The target is a type II toxin-antitoxin system RelE/ParE family toxin from the Terrabacteria group.

Target sequence: MDNKPISIELTPRFRKRLKQLAKRYRSIQQDLEPLITELQTGKTPGDQIQGLSDPVFKVRIKNSDTKKGKSGGYRVIYYIQSPTGILLLTIYSKSDQSDVSNQIIEEIIRQYQT

Starting minibinder: MSRLERLLIAARRLFRRGQGADPEGPEDNRAFNAAVQLWLRLVLAVNAERARRARERERERRRRRRGRGRR

Predicted complex (target, then binder):
Amino acid sequence: MDNKPISIELTPRFRKRLKQLAKRYRSIQQDLEPLITELQTGKTPGDQIQGLSDPVFKVRIKNSDTKKGKSGGYRVIYYIQSPTGILLLTIYSKSDQSDVSNQIIEEIIRQYQT
Amino acid sequence: MSRLERLLIAARRLFRRGQGADPEGPEDNRAFNAAVQLWLRLVLAVNAERARRARERERERRRRRRGRGRR
């Protein structure tokens, strides 16, 4: 019944933002691994973003490198593209920017699909 | 420690090497993208192996319980 593994892919935007964050936060790779594990088991952590036609979620990830945990950690936006396919759309630190607009999310999805 | 777990440790180190550079060139972007891809594939593979072994342990426990009720 669980016959197909869940695939996880990264958009070019996610890779670019990850590189930018990795320059400052050396543990970001390890901080992301629990999310990857959770998604791989079929769970959908975080909250679904309203106002989008696609199933897109926002989840908070601990940032192990901050000593000032006031604003929290990273936010990852991910898209459930199919029952077995997940696409990580973008990542940001809340201390660096507030939120990602629905218009930007839609553009990321559109560009990946074309 | 499994071979996959050793490879993941190596992939994590490769990722961290890219973090220490402040690159502007396309060669550094390719190296980072390759390290990220390797790391992600190994995380997925390690998780799948751990899940497989957990299912095997559960099947063994069930066989032991059923064996008690037989001749």
């Amino acid at each position: 019944m669980d016959n197909k593994p869940i695939s996880i892919e990264l958009t070019p935007r996610f890779r670019k933002r990850l590189k930018q964050l990795a320059k400052r936060y050396r543990s970001i790779q390890q901080d992301l691994e629990p999310l990857i594990t959770e998604l791989q088991t079929g769970k959908t952590p975080g909250d679904q973003i309203q106002g989008l036609s696609d199933p897109v979620f926002k989840v908070r990830i601990k940032n192990s490198d901050t000593k000032k945990g006031k604003s929290g950690g990273y936010r990852v936006i991910y898209y459930i593209q199919s029952p077995t396919g997940i696409l990580l759309l973008t990542i940001y630190s809340k201390s660096d920017q507030s939120d990602v607009s629905n218009q930007i999310i839609e553009e990321i999805i559109r560009q990946y699909q074309t | 420690m499994s071979r996959l777990e050793r490879l993941l440790i190596a992939a994590r180190r490769l990722f961290r090497r890219g973090q220490g550079a402040d690159p502007e060139g396309p060669e550094d972007n390719r190296a980072f993208n390759a390290a990220v891809q390797l790391w992600l594939r190994l995380v997925l593979a390690v998780n799948a192996e751990r899940a497989r072994r957990a299912r095997e342990r559960e099947r063994e426990r069930r066989r032991r319980r059923r064996g008690r009720g037989r001749r």

All structures and outcomes here are computed predictions, with no experimental check behind them.

For the L40F mutant, predicted binding affinity improves. In the binder's second helix, L40 rests against the target's L10 and I36. Phenylalanine keeps those partners and also reaches I8, so the larger ring probably fills this hydrophobic patch more completely. Elsewhere, binder N33 takes over from N29 in hydrogen bonding to target K19. This mutant becomes the working design.

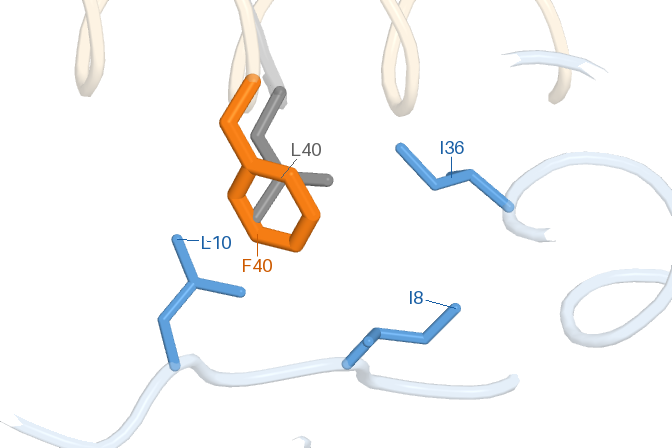
L40F with the old side chain in gray, the new one in orange, and target I8, L10 and I36 in blue. Throughout, dashed lines are the polar contacts of just the one model drawn; the text follows the consensus of the predictions, so the two can differ.

With W39V/R55Y, modelled binding suffers badly. Binder W39, in the second helix, lies across target Q29, L32, E33 and I36 and hydrogen bonds to E33, whereas valine reaches only Q29. Position 55, farther along the helix, has no lasting contact before or after. The missing tryptophan is the likelier cause, though the substitutions are not tested separately. Both are dropped.

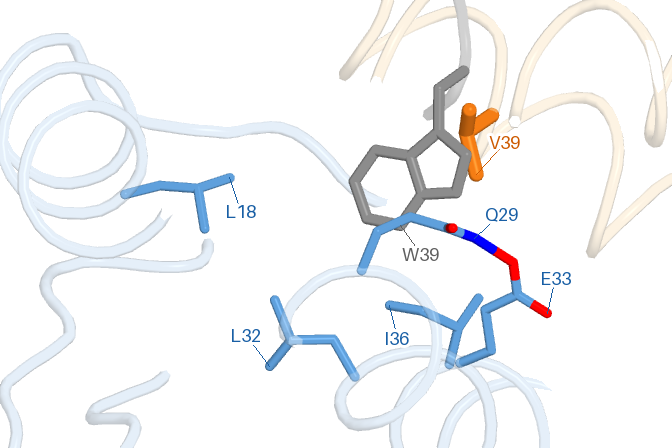
W39V with target L18, Q29, L32, E33 and I36.

Once D28Q/N33D is made, the predicted interaction with the target is strengthened. Both sites lie early in the second helix. D28Q gives up a salt bridge to target K19, while N33D trades a hydrogen bond to K19 for salt bridges with both K19 and R15. Binder N29 also regains its bond to K19, and loop residue A21 gains a backbone hydrogen bond with target K23. The negative charge seems better placed at 33, though the gain belongs to the pair. Both join L40F in the working design.

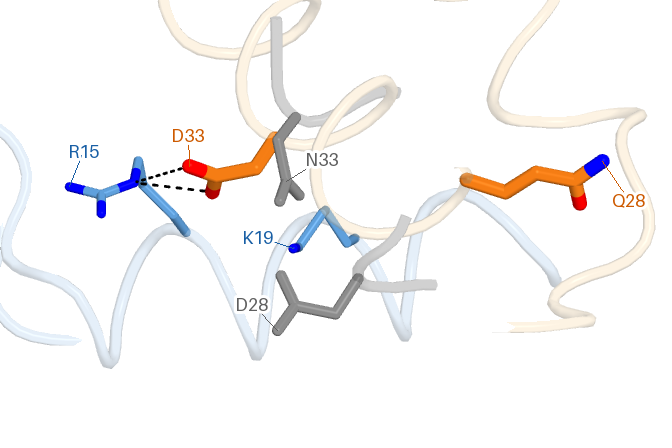
N33D and D28Q with target R15 and K19.

The short version for V36L is that predicted binding moves neither up nor down. In the middle of the second helix, valine touches target K19, while the longer leucine meets R15 and L18 instead. Binder F15 meanwhile loses touch with target I28. This looks like an even trade, and the working design keeps its valine.

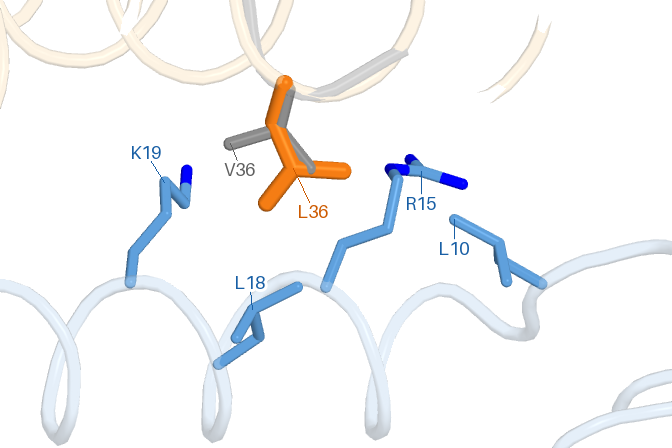
V36L with target L10, R15, L18 and K19.

Modelled in complex with the target, F15L/D33T appears to be a far weaker binder. In the first helix, F15 covers target A22, I28 and Q29, but leucine retains only Q29. Uncharged threonine at 33 loses the salt bridges to target R15 and K19 and sits against K19, A22 and K23, and the whole binder shifts. Either loss could account for the damage, and neither substitution is kept.

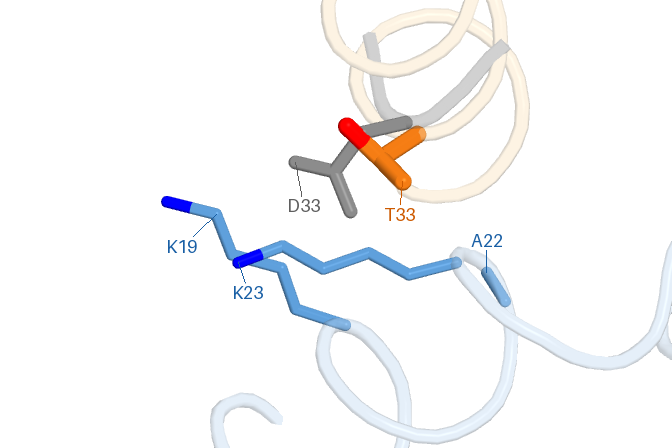
D33T with target K19, A22 and K23, the old binder laid onto the new pose.

For the P23L/V36L mutant, computed affinity holds steady. P23, in the loop between the binder's helices, only grazes target K23, and leucine there finds no regular partner. L36 reaches target R15 and L18 as well as K19, but the first helix loses some contact with target I28 and Q29, which may offset that. The working design is unchanged.

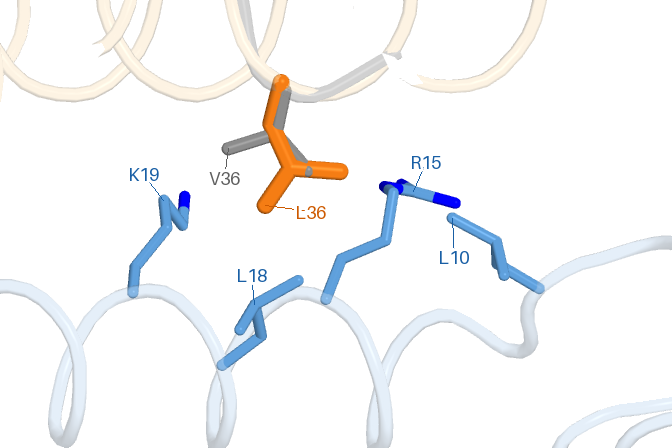
V36L, from P23L/V36L, with target L10, R15, L18 and K19.

As for S2T, predicted binding is unaffected. This position sits at the binder's N-terminal tip, where neither serine nor threonine holds on to the target, so the extra methyl group presumably has nothing to do. Serine stays.

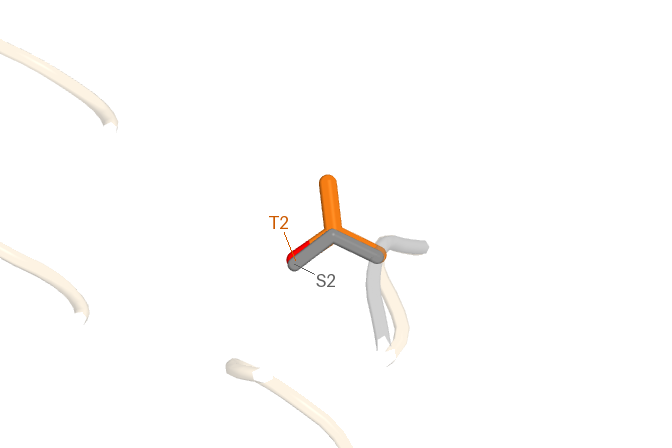
S2T, with no target residue close enough to draw.

Once F32K is made, the modelled interaction is undermined. The ring of F32, in the second helix, leans on target K19 and K23, whose long hydrocarbon stems can pack against an aromatic face. A lysine hardly reaches either and brings positive charge to an already positive patch. Lost packing and repulsion may both contribute, and F32 is retained.

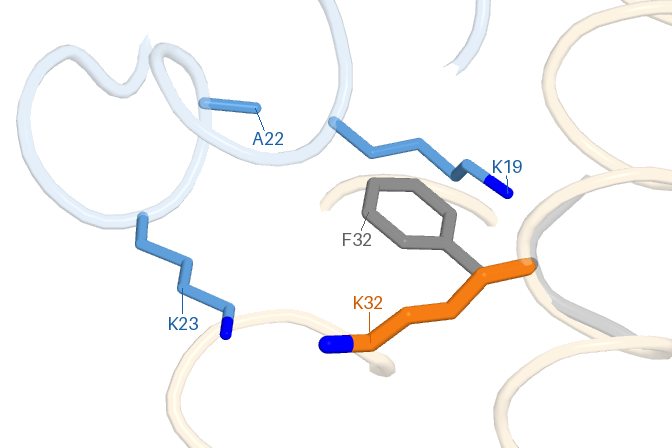
F32K with target K19, A22 and K23.

R13A/V36L, in short, leaves predicted binding where it was. Position 13 in the first helix has no stable target contact as arginine or alanine. L36 again adds target R15 and L18 to its contact with K19, a reminder that touching more of the target need not help. Neither substitution is carried forward.

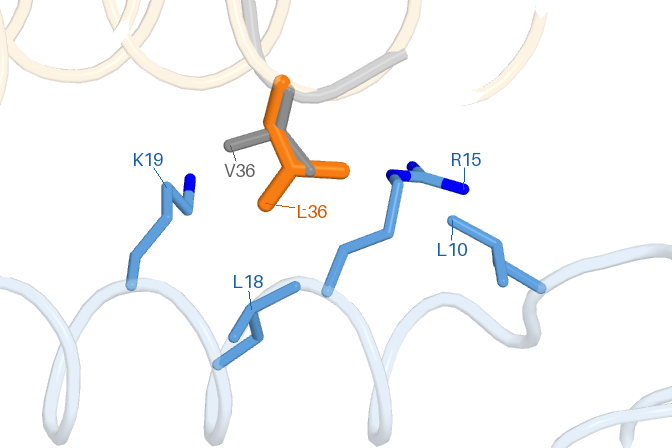
V36L, from R13A/V36L, with target L10, R15, L18 and K19.

The R68P mutant, modelled with the target, seems no different as a binder. Proline can disrupt a helix, but position 68 lies at the far end of the second one, and neither residue engages the target. Any disturbance is probably too remote to matter. The working design keeps R68.

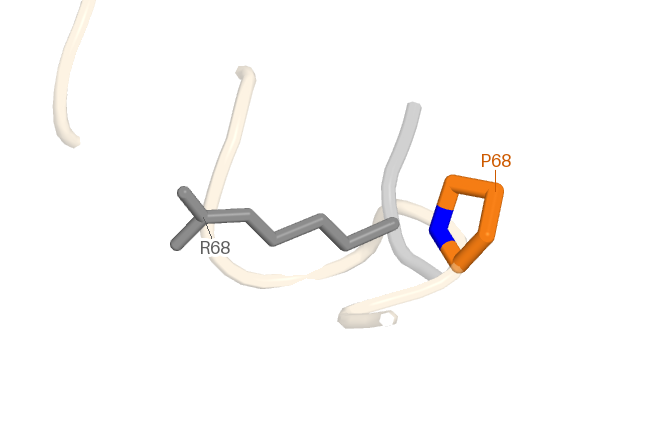
R68P, with no target residue near enough to show.

For the F40L/V43A mutant, predicted affinity declines. Returning binder position 40 to leucine gives up target I8. A helical turn away, V43 normally sits against target E33 and I36, while alanine merely brushes Q40. The result agrees with the earlier benefit of phenylalanine, but leaves open how much the alanine costs. Both substitutions are discarded.

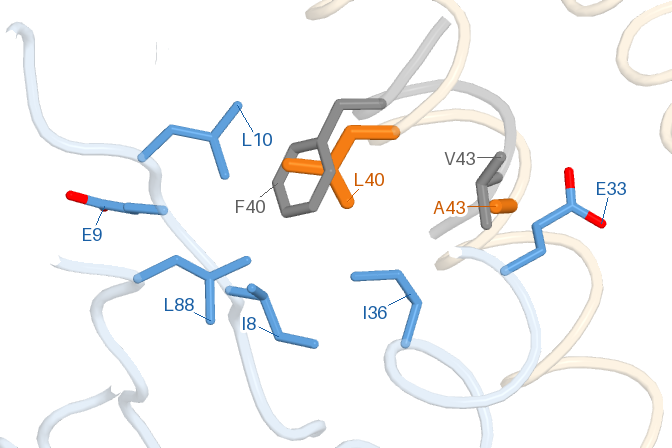
F40L and V43A with target I8, E9, L10, E33, I36 and L88.

When it comes to G20N, computed binding is essentially unchanged. Glycine at the end of the first helix has no lasting target contact, and asparagine adds a hydrogen bond to target R26. Such a bond may be worth little if water serves both partners about as well. G20 remains.

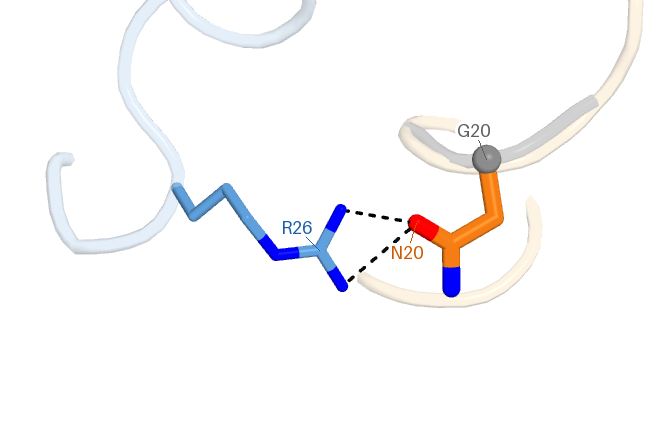
G20N with target R26.

Once V43K is made, the predicted interaction is preserved at the level of the working design. Lysine keeps valine's contacts with target E33 and I36 and adds a salt bridge to E33. Its hydrocarbon stem plausibly stands in for valine, while the cost of pinning down a flexible, charged side chain may cancel the new attraction. It is not adopted.

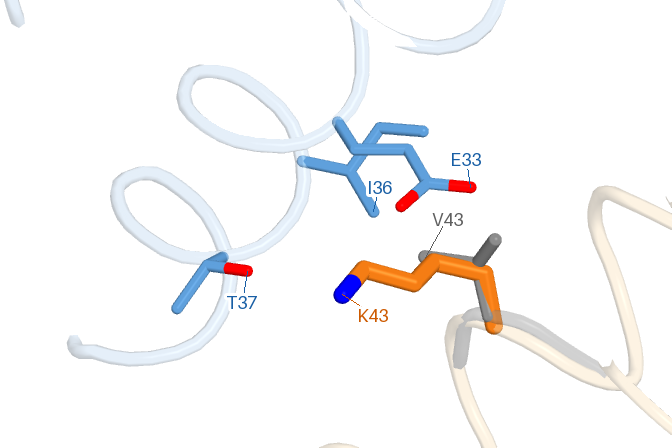
V43K with target E33, I36 and T37.

For D33Q/Q37A, the direction of predicted binding is sharply downward. Glutamine at binder position 33 still touches target R15 and hydrogen bonds to its backbone, but the salt bridges to R15 and K19 are gone. A turn along, Q37 lies against R15, which alanine scarcely reaches. Several contacts with target K23 also disappear. The lost charge is a plausible cause, though it cannot be separated from Q37A, and the pair is dropped.

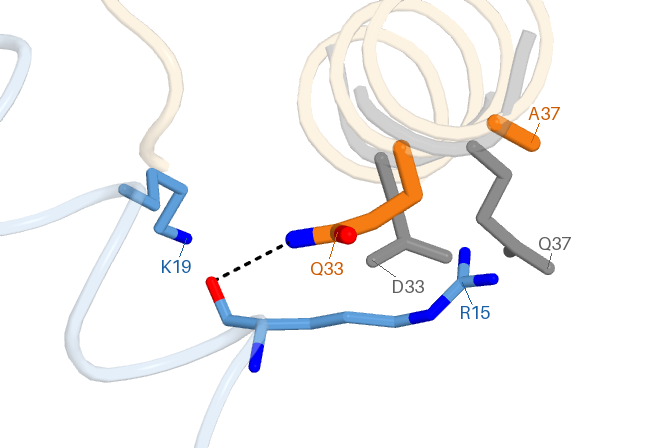
D33Q and Q37A with target R15 and K19.

In the modelled complex, L44K looks like a weaker binder. L44, in the second helix, nestles against target I8 and Q40 and makes a backbone hydrogen bond with Q40. Lysine keeps only the packing against Q40, and the binder settles into a different position. A charged tip probably suits the hydrophobic surface around I8 poorly, so leucine stays.

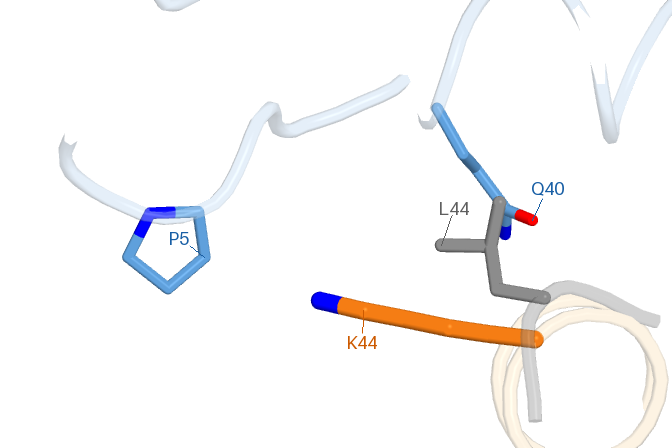
L44K with target P5 and Q40, the old binder laid onto the new pose.

For the G67P mutant, expected affinity stays level. This site is near the binder's C-terminus, and neither glycine nor proline makes a persistent contact with the target. The end of the helix again seems tolerant, and the substitution is set aside.

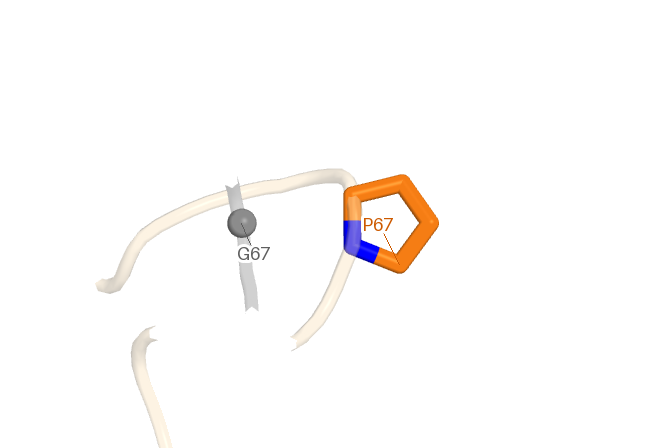
G67P, with no target residue close enough to appear.

With V36L/R68P, predicted binding is unaffected, as it is with each substitution alone. L36 extends from target K19 to R15 and L18, binder F15 loses target I28, and position 68 stays clear of the interface. The working design does not change.

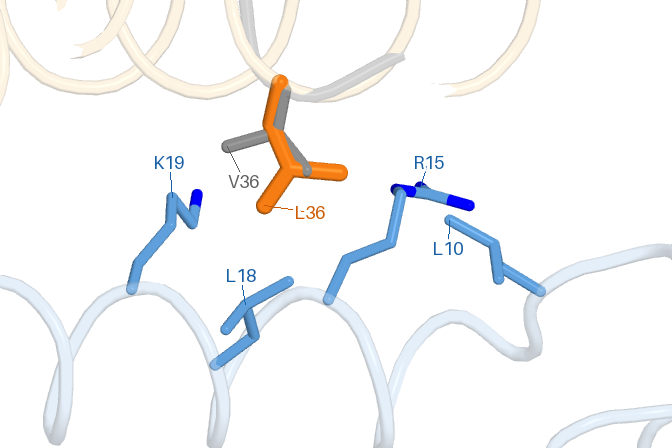
V36L, from V36L/R68P, with target L10, R15, L18 and K19.

Once P23L/R65G is made, the computed interaction remains much as before. The binder's loop loses only a glancing touch on target K23, and position 65, late in the second helix, has no regular partner either way. Neither side chain appears to contribute much, and neither substitution is kept.

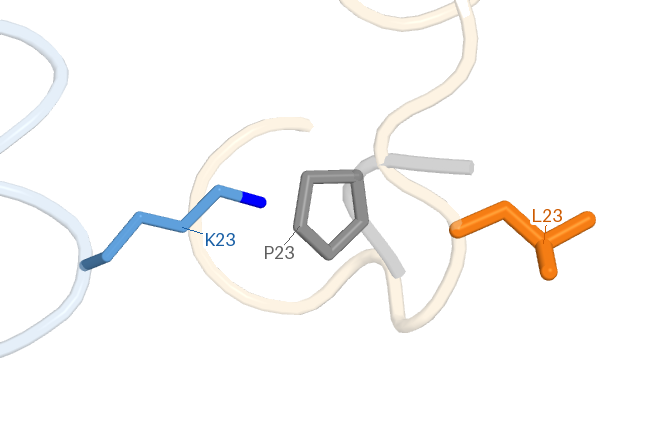
P23L with target K23.

N29K, in brief, brings no real movement in predicted binding. N29, early in the second helix, hydrogen bonds to target K19, while lysine there makes no lasting contact. That bond appears dispensable, perhaps because binder D33 still engages K19. Asparagine is retained.

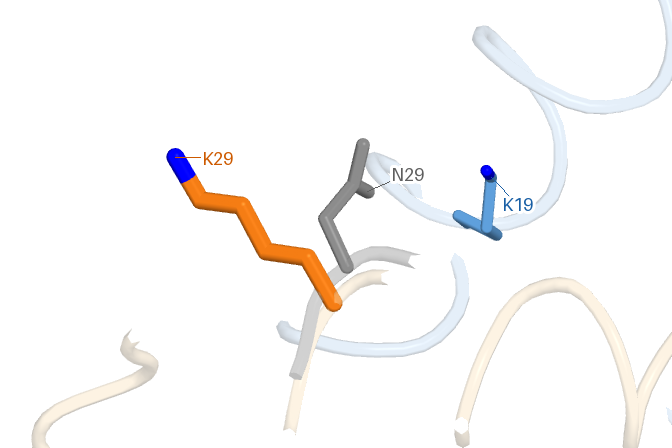
N29K with target K19.

The best design is therefore the working design carrying D28Q/N33D/L40F. It is predicted to bind far better than the starting minibinder, and its interface is modelled with confidence.

Final sequence: MSRLERLLIAARRLFRRGQGADPEGPEQNRAFDAAVQLWFRLVLAVNAERARRARERERERRRRRRGRGRR

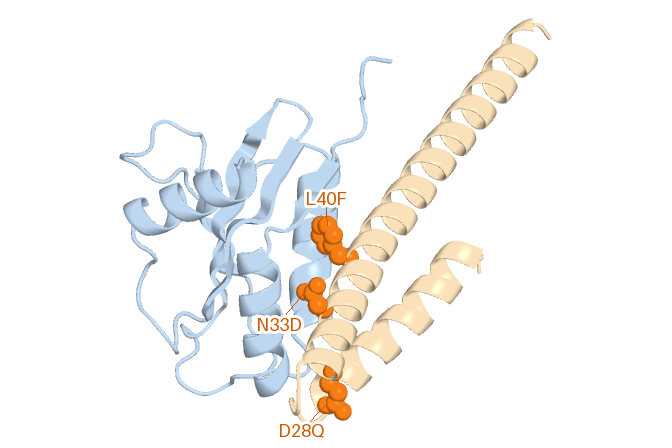
The final complex, with the target in pale blue, the binder in pale orange, and the D28Q, N33D and L40F side chains as orange spheres.

The predictions favor a binder whose second helix lays large hydrophobic side chains over target I8, L10, L32 and I36. That means tryptophan at 39, which also hydrogen bonds to target E33, phenylalanine in preference to leucine at 40, and leucine in preference to lysine at 44. Position 43 accepts valine or lysine, both of which reach target E33 and I36.

For the target's basic stretch of R15, K19 and K23, the predictions favor aspartate at binder position 33, with an aromatic ring at 32 and glutamine at 37. On the first helix, they favor keeping F15 against target A22, I28 and Q29. The evidence for positions 15, 33, 37 and 39 comes from paired substitutions, so their individual shares are uncertain. Binder R12, Q19 and N47 supply further polar contacts, although no mutant tests them.

The changes to avoid, by these predictions, are lysine at 32 or 44, smaller side chains in place of the aromatics at 15, 39 and 40, and loss of the negative charge at 33. Little is expected from extra contacts at 20 or 36, or from changes at the ends of the chain.